Client: The target chain ends in a tyrosine, right at the binding site. It is a DUF4143 domain-containing protein from Candidatus Atribacteria bacterium HGW-Atribacteria-1, possibly just one domain: MSCIEETQYFSLLPIFSYSLKIQRVNPKKIISLDNGLRSAVAFKFSQDRGKLAENLVGLTLQIRGEQKEIFYWKSRGEVDFVVKENNHLSAINVCFSNTIPDRETKSLLEFKQEFQNVKNIILLTEDLQKEENGIKFIPLWKWLIY

My starting design is an 80-residue minibinder: NIEKIEKQLKQLFKQLFELAFYIREDPKNKKLKKAFKKVKKNAKKLFKILKKSSKDSKKEKKIVKRGEEFFKIMEKLVNQ

This is the structural model for those sequences.
């Protein structure tokens, strides 16, 4: 039984900024593994298919990247995950649905304009696969196993 | 061929995700957990076939690692 592994119920993501003070004063984003935290804090997350997809991606990124730092980013819009690997940045939004609201692509393009060395901007989708305006649209299932 | 295998894996992934969602809504439902285990078993079989279709040892190693990570996370999502 991996009780120690099962006691890790939350991951807290800082906001992406090169300023440690800005990271420190901004809220952390909660990525939750555990149904047992069905307290008032965790209740909202268990009812949302979109949040479940986001949690799945966040946990996957954490397992994949021992030497990668993982953040969220917020400006006018929001980027769900920012992955910093050495000098390269990747921005990832999760939109597991049949339609892609403009805000999902606009926030990714805003991130690319704001920061240098942005290697990838990715939108994880239900079915849509294409590349448009520098955004890689990748079905979530494909991203998870390839 | 690989295209057929990928279509089937896509369907099984959607089933696993849907089952995980409903199990988290009703964690005591043994029928849902049994269905999840069965779909996961079938997905593992297809994943094994996909692995064998790889002709590049680097791609094969990546696919194996990604599959193990995915199934580990899905198991944790439904068993907490």

Consultant: All structures and outcomes here are computed, with no affinity measured. That tyrosine, Tyr146, adjoins a hydrophobic surface including Leu56, Phe96, Trp141 and Ile145, bordered by Arg49, Arg64 and Asp127. The binder meets it mainly through helices 1 and 3.

Client: What about Ile63 to Leu with Asn79 to Ser in the binder? Ile63 touches the target's Tyr146, while Asn79 has no steady contact.

Consultant: This variant is predicted to be beneficial, so both substitutions carry forward. Leu63 keeps the contact, perhaps fitting the ring better, and binder Glu25 now reaches target Gln47. Neither substitution can be credited alone.

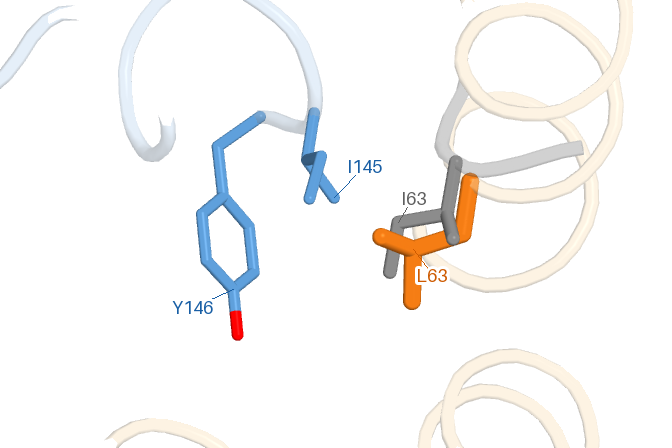
Ile63 to Leu near Ile145 and Tyr146, with the old side chain gray, the new orange and target residues blue. Each close-up shows one of several predicted models, with close polar atoms joined by dashes; the description keeps to bonds found in a majority of the models.

Client: Next, Lys10 to Tyr and Arg24 to Asp? Lys10 touches target Trp141 and pairs with Asp127; Arg24 hydrogen-bonds to the target's Leu33 backbone.

Consultant: The prediction is strongly deleterious. Tyr10 keeps Trp141 but cannot form the salt bridge, and the short Asp24 loses the hydrogen bond. Either loss could contribute.

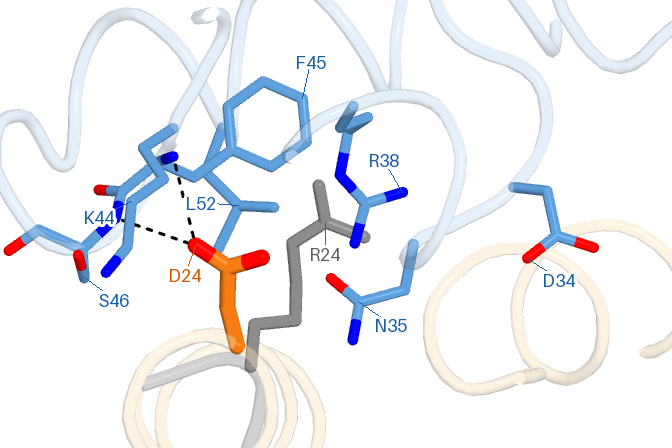
Arg24 to Asp near target Asn35, Arg38 and Ser46.

Client: And Leu63 to Phe with Arg66 to Met? Leu63 meets target Tyr146, and Arg66 lies against Ile145 and the like-charged Arg64.

Consultant: They are predicted to be strongly deleterious. The binder shifts, Phe63 only grazes Ile145, and binder Glu6 loses Tyr146. Met66 removes the like-charge pairing, but any relief is apparently outweighed.

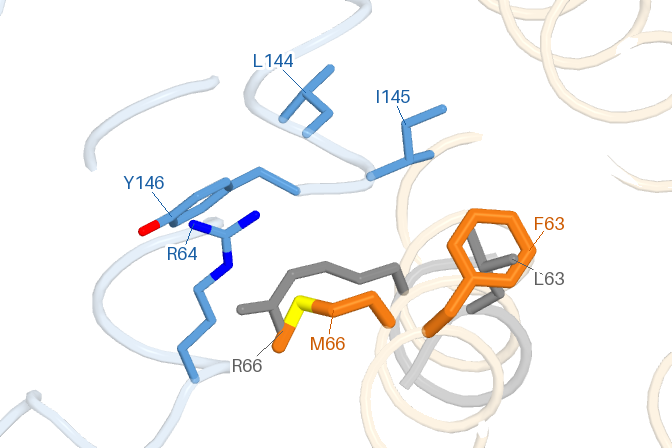
Leu63 to Phe and Arg66 to Met near target Arg64, Ile145 and Tyr146.

Client: What of Leu50 to Trp, where the leucine touches target Tyr146, with Arg66 to Tyr?

Consultant: Strongly deleterious in the prediction, with no reliable placement of the binder. Two large rings may crowd the target's chain end.

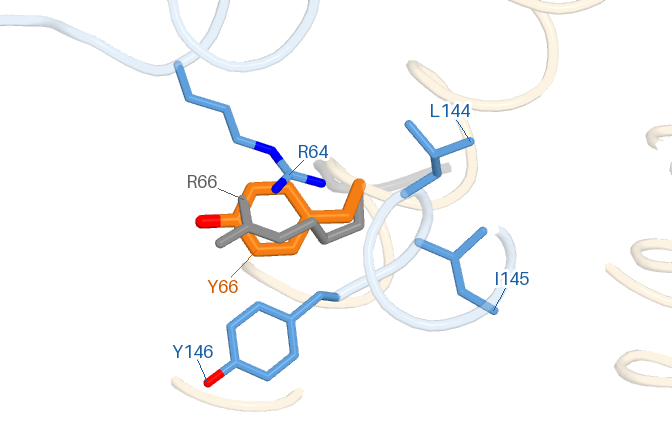
Arg66 to Tyr near target Arg64, Ile145 and Tyr146.

Client: Lys10 to Arg and Phe13 to Trp? Phe13 nestles among target Leu56, Phe96, Leu140, Trp141 and Leu144.

Consultant: That is predicted to be deleterious. The binder moves, putting Trp13 against Ile145 and Arg10 by Ile145 and Tyr146, away from Asp127. Tryptophan may be too large for the original hollow.

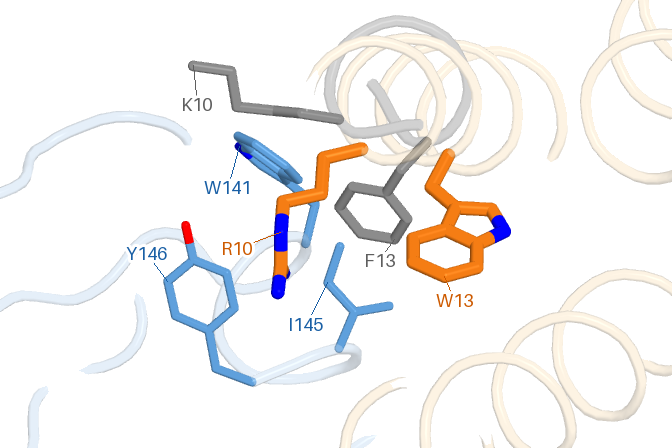
Lys10 to Arg and Phe13 to Trp near target Trp141, Ile145 and Tyr146, with the old binder overlaid on the new pose.

Client: Leu9 to Met and Phe17 to Tyr? Leu9 has no steady contact; Phe17 touches target Arg49, Leu52, Ala53 and Phe96.

Consultant: Expect a strongly deleterious effect. Met9 reaches Trp141, and Tyr17 hydrogen-bonds to the backbone of Arg49 and Ala53. Those bonds may not repay burying a hydroxyl in a largely nonpolar spot.

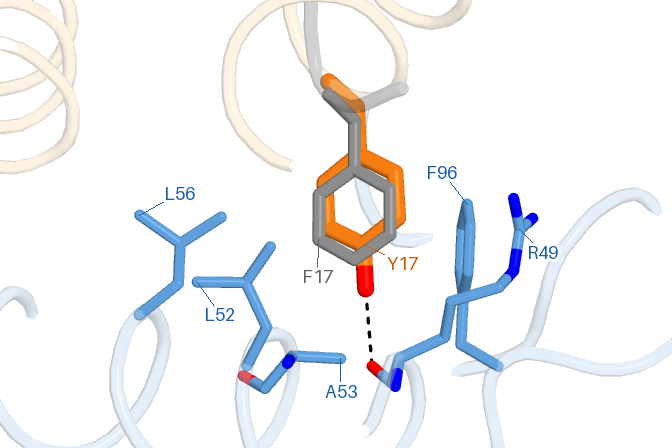
Phe17 to Tyr near target Arg49, Ala53 and Phe96.

Client: Suppose those same sites take Phe17 to Ile and Arg66 to Gln?

Consultant: The pair is predicted to be strongly deleterious, and the binding arrangement becomes uncertain. Isoleucine's branching may fit poorly, or losing the arginine may matter more.

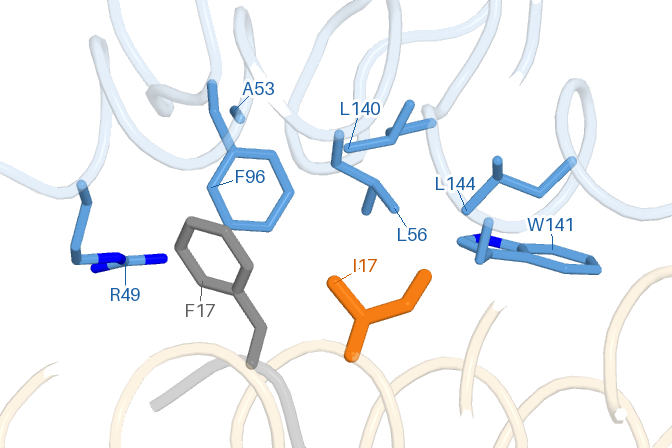
Phe17 to Ile near target Ala53, Leu56 and Phe96.

Client: Glu25 to Gln, beside target Gln47, with Arg66 to Val?

Consultant: This too is predicted to be strongly deleterious, leaving no dependable pose. Valine may lack the reach to span target Arg64 and Ile145.

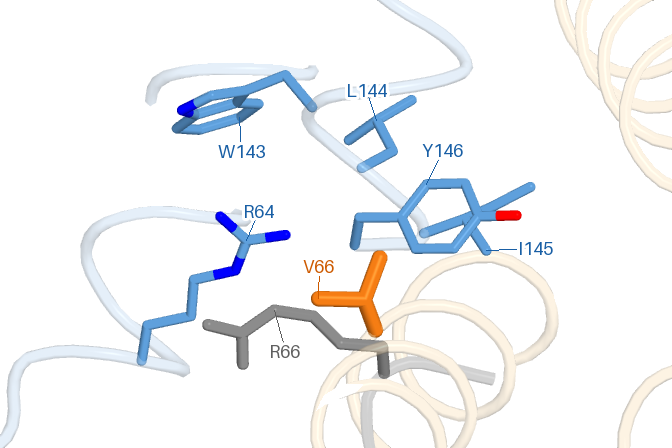
Arg66 to Val near target Arg64 and Ile145, with the variant overlaid on the earlier pose.

Client: Glu6 to Asn and Phe17 to Leu? Glu6 touches target Trp141 and hydrogen-bonds to Tyr146.

Consultant: The variant is predicted to be neutral and is not kept. Asn6 has no steady contact, and the binder slides, bringing Leu17 onto Leu140, Trp141 and Leu144. New hydrophobic contacts probably offset the lost ones.

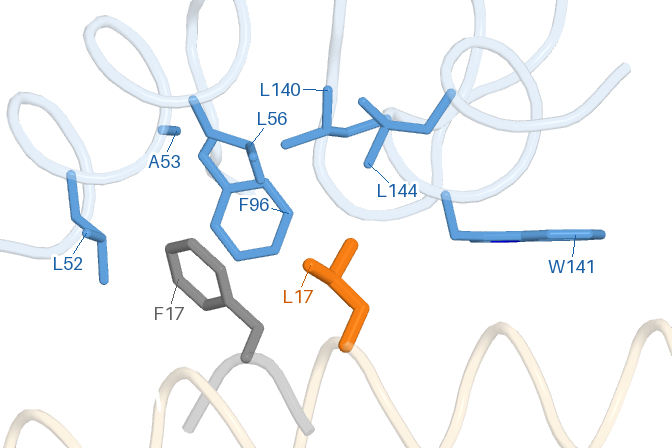
Phe17 to Leu near target Leu140, Trp141 and Leu144.

Client: Phe21 to Leu and Leu77 to Ile? Phe21 covers target Gln47, Asp48, Arg49 and Leu52; Leu77 touches Leu33.

Consultant: The predicted effect is strongly deleterious. Leu21 meets Leu52 and Phe96, while Ile77 moves to Leu56. The ring's broad coverage of the loop may be missed.

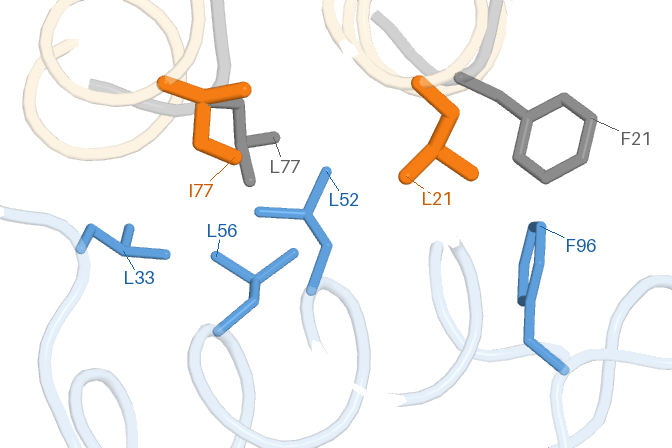
Phe21 to Leu and Leu77 to Ile near target Leu33, Leu52, Leu56 and Phe96, with the old binder overlaid on the new pose.

Client: Back at the contacts with target Gln47 and Arg64, how about Glu25 to Ser with Arg66 to Tyr?

Consultant: It is predicted to be strongly deleterious, without a trustworthy pose. Tyr66 has now fared this way with different partners, which casts suspicion on it.

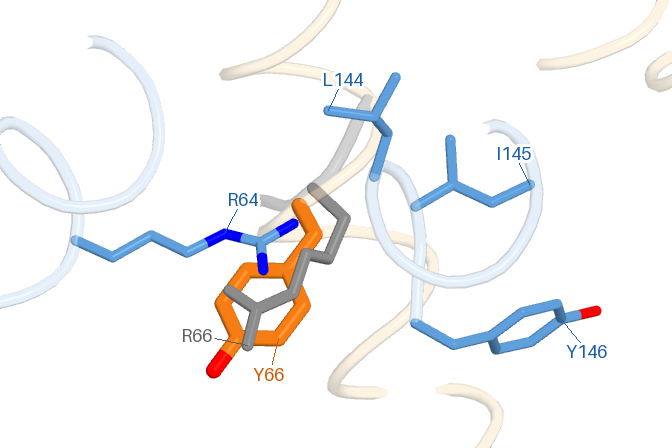
Arg66 to Tyr beside target Arg64, Leu144 and Ile145.

Client: Glu6 to Asn with Arg24 to Gln, at the contacts with target Tyr146 and Leu33?

Consultant: Predicted to be neutral, so the best design so far stands. The binder shifts, Asn6 disengages, and Gln24 touches only Leu52. Binder Lys10 and Phe13 pick up Tyr146, perhaps compensating.

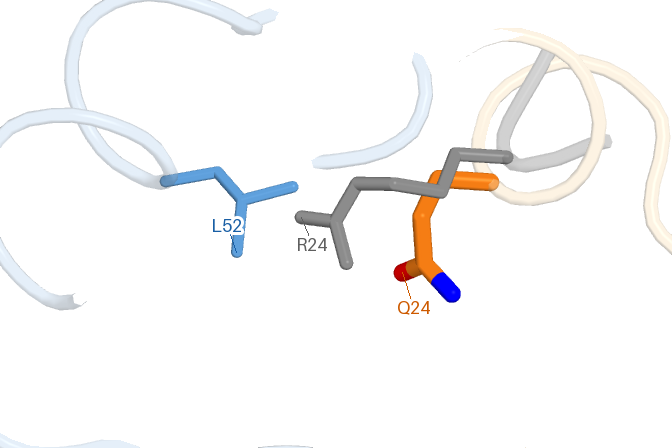
Arg24 to Gln near target Leu52, with the old binder overlaid on the new pose.

Client: Lys10 to Phe and Arg66 to Trp, replacing the neighbors of target Asp127 and Arg64?

Consultant: That comes out strongly deleterious, with no convincing modelled complex. Phenylalanine cannot pair with Asp127, and tryptophan may fit badly beside Ile145.

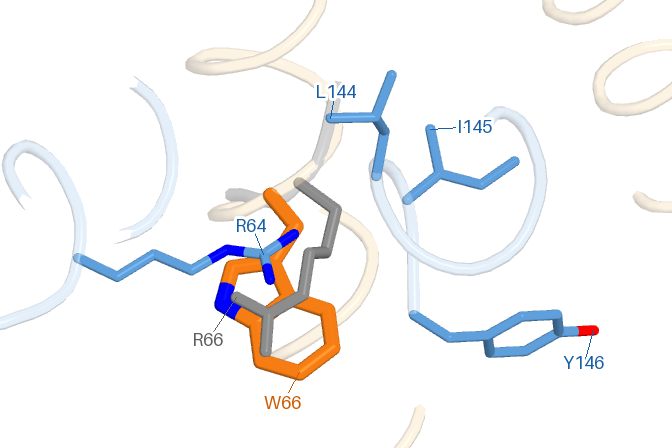
Arg66 to Trp near target Arg64, Ile145 and Tyr146.

Client: Phe13 to Tyr and Phe17 to Tyr, both now touching target Phe96?

Consultant: They are predicted to be deleterious. Tyr13 shifts to Ile145 and Tyr17 to Trp141 and Leu144, while binder Glu18 loses its salt bridge to Arg49. The original hollow probably disfavors hydroxyls.

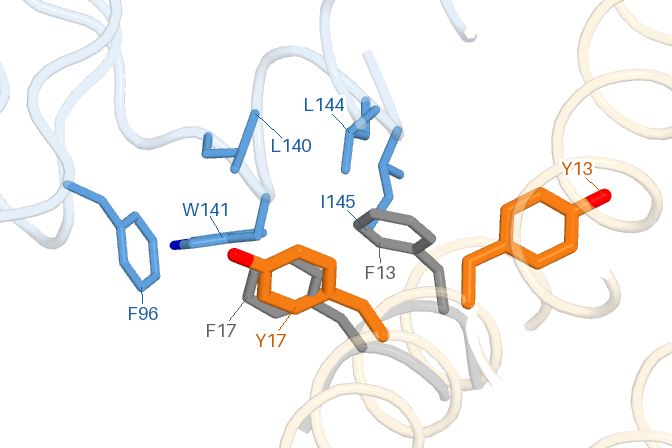
Phe13 to Tyr and Phe17 to Tyr near target Trp141, Leu144 and Ile145, with the old binder overlaid on the new pose.

Client: Glu25 to Asn and Met74 to Phe? Glu25 touches target Gln47; Met74 currently has no steady contact.

Consultant: This is predicted to be beneficial and becomes the best design so far. Phe74 rests on Leu56, Asn25 grazes Arg38, and a shift brings binder Phe21 and Tyr22 onto target Phe45. Added hydrophobic contact plausibly helps, though neither substitution is isolated.

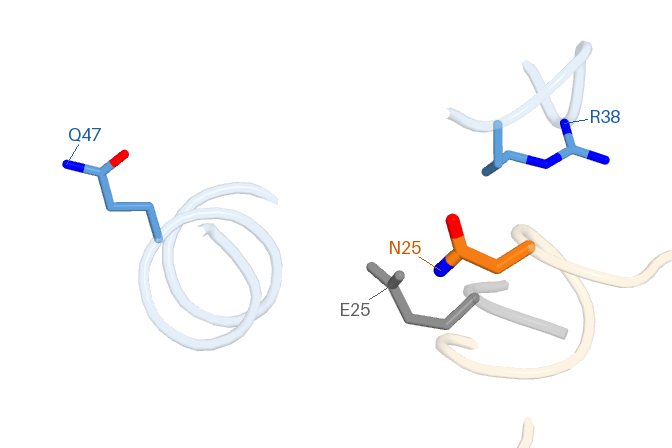
Glu25 to Asn near target Arg38 and Gln47.

Client: Arg66 to Glu and Phe70 to Tyr? Arg66 now contacts target Arg64, Ile145 and Tyr146; Phe70 touches Leu144 and Ile145.

Consultant: The prediction is strongly deleterious, with the binder's position unresolved. Glutamate could attract Arg64 but might repel the terminal carboxylate of Tyr146, and Tyr70 brings a hydroxyl to a greasy patch.

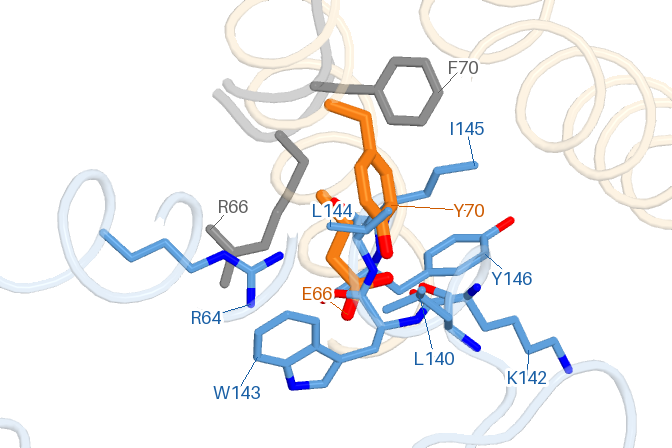
Arg66 to Glu and Phe70 to Tyr near target Arg64, Leu144 and Tyr146, with the variant overlaid on the earlier pose.

Client: Asn25 to Asp, near target Arg38, and Phe47 to Lys, where the ring touches target Ile145?

Consultant: Together they are predicted to be strongly deleterious. Neither new residue holds a contact, and the shifted binder loses the Asp127 bridge of Lys10. Lysine may disturb nonpolar packing between the binder's helices.

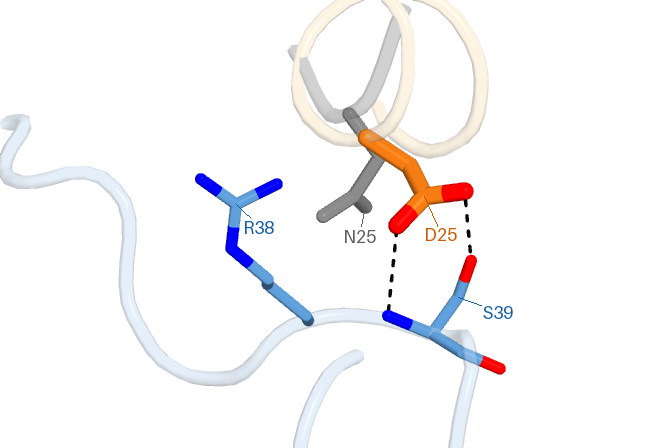
Asn25 to Asp near target Arg38 and Ser39.

Client: Glu18 to Asp with Asn25 to Lys? Glu18 pairs with target Arg49, and Asn25 brushes Arg38.

Consultant: The expected effect is neutral, so neither carries forward. The pose shifts, but Asp18 keeps the salt bridge and Lys25 reaches Gln47. Charge may matter more than length at position 18.

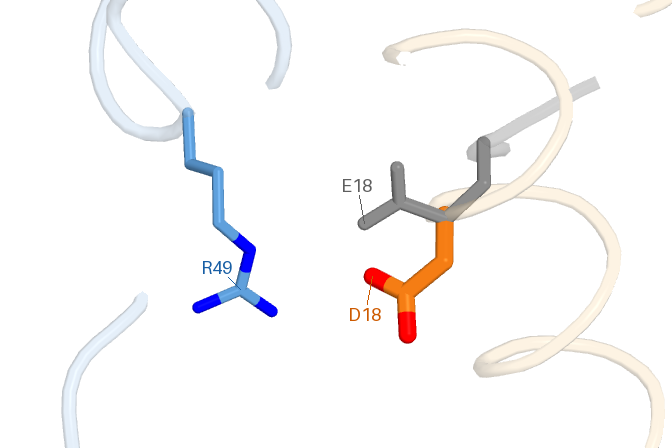
Glu18 to Asp near target Arg49.

Client: Arg24 to Val and Lys62 to His? Arg24 now hydrogen-bonds to the target's Asp34 backbone, and Lys62 to the Tyr146 backbone.

Consultant: These are predicted to be beneficial, and both are kept. His62 preserves its bond, Val24 meets Gln47, and the binder shifts, adding target Ile145 to the contacts of Leu63 while losing Phe45. The contacts don't clearly explain the gain.

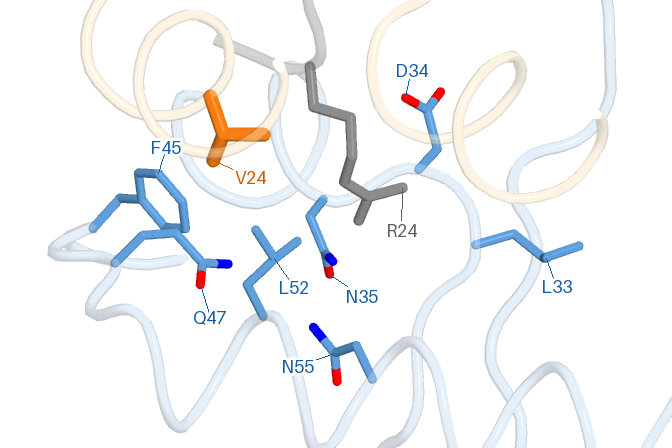
Arg24 to Val near target Asp34, Asn35 and Gln47.

Client: Which design is best overall?

Consultant: That last variant, predicted to be far better than the start, with a confidently modelled interface. It carries Val24, Asn25, His62, Leu63, Phe74 and Ser79: NIEKIEKQLKQLFKQLFELAFYIVNDPKNKKLKKAFKKVKKNAKKLFKILKKSSKDSKKEKHLVKRGEEFFKIFEKLVSQ

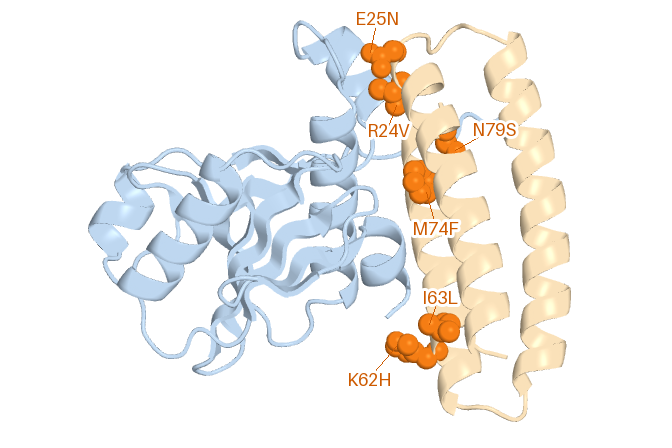
The final complex, with the target pale blue, the binder pale orange and side chains that differ from the start as orange spheres.

Client: So what does this target want?

Consultant: The predictions favor phenylalanines at binder positions 13, 17 and 21, covering the target from Trp141 through Phe96 to Gln47, though a variant with Leu17 holds level in another pose. Helix 3 adds nonpolar Leu63, Phe70, Ile73, Phe74 and Leu77, running from Tyr146 to Leu56.

Around the rim, they favor an acid at 18 for target Arg49, binder Lys14 for Asp127, Glu69 for Arg64, and a hydrogen-bond donor at 62 for Tyr146. Positions 6, 24 and 25 tolerate some change.

They also favor keeping Arg66 despite the nearby like charge, perhaps because it suits the target's chain end: every variant replacing it is predicted to be strongly deleterious. Since substitutions always came in pairs, the other cautions are likewise inferences: avoid tyrosine at 13, 17 or 70, tryptophan at 13, aromatics at 10, and a charge at 47.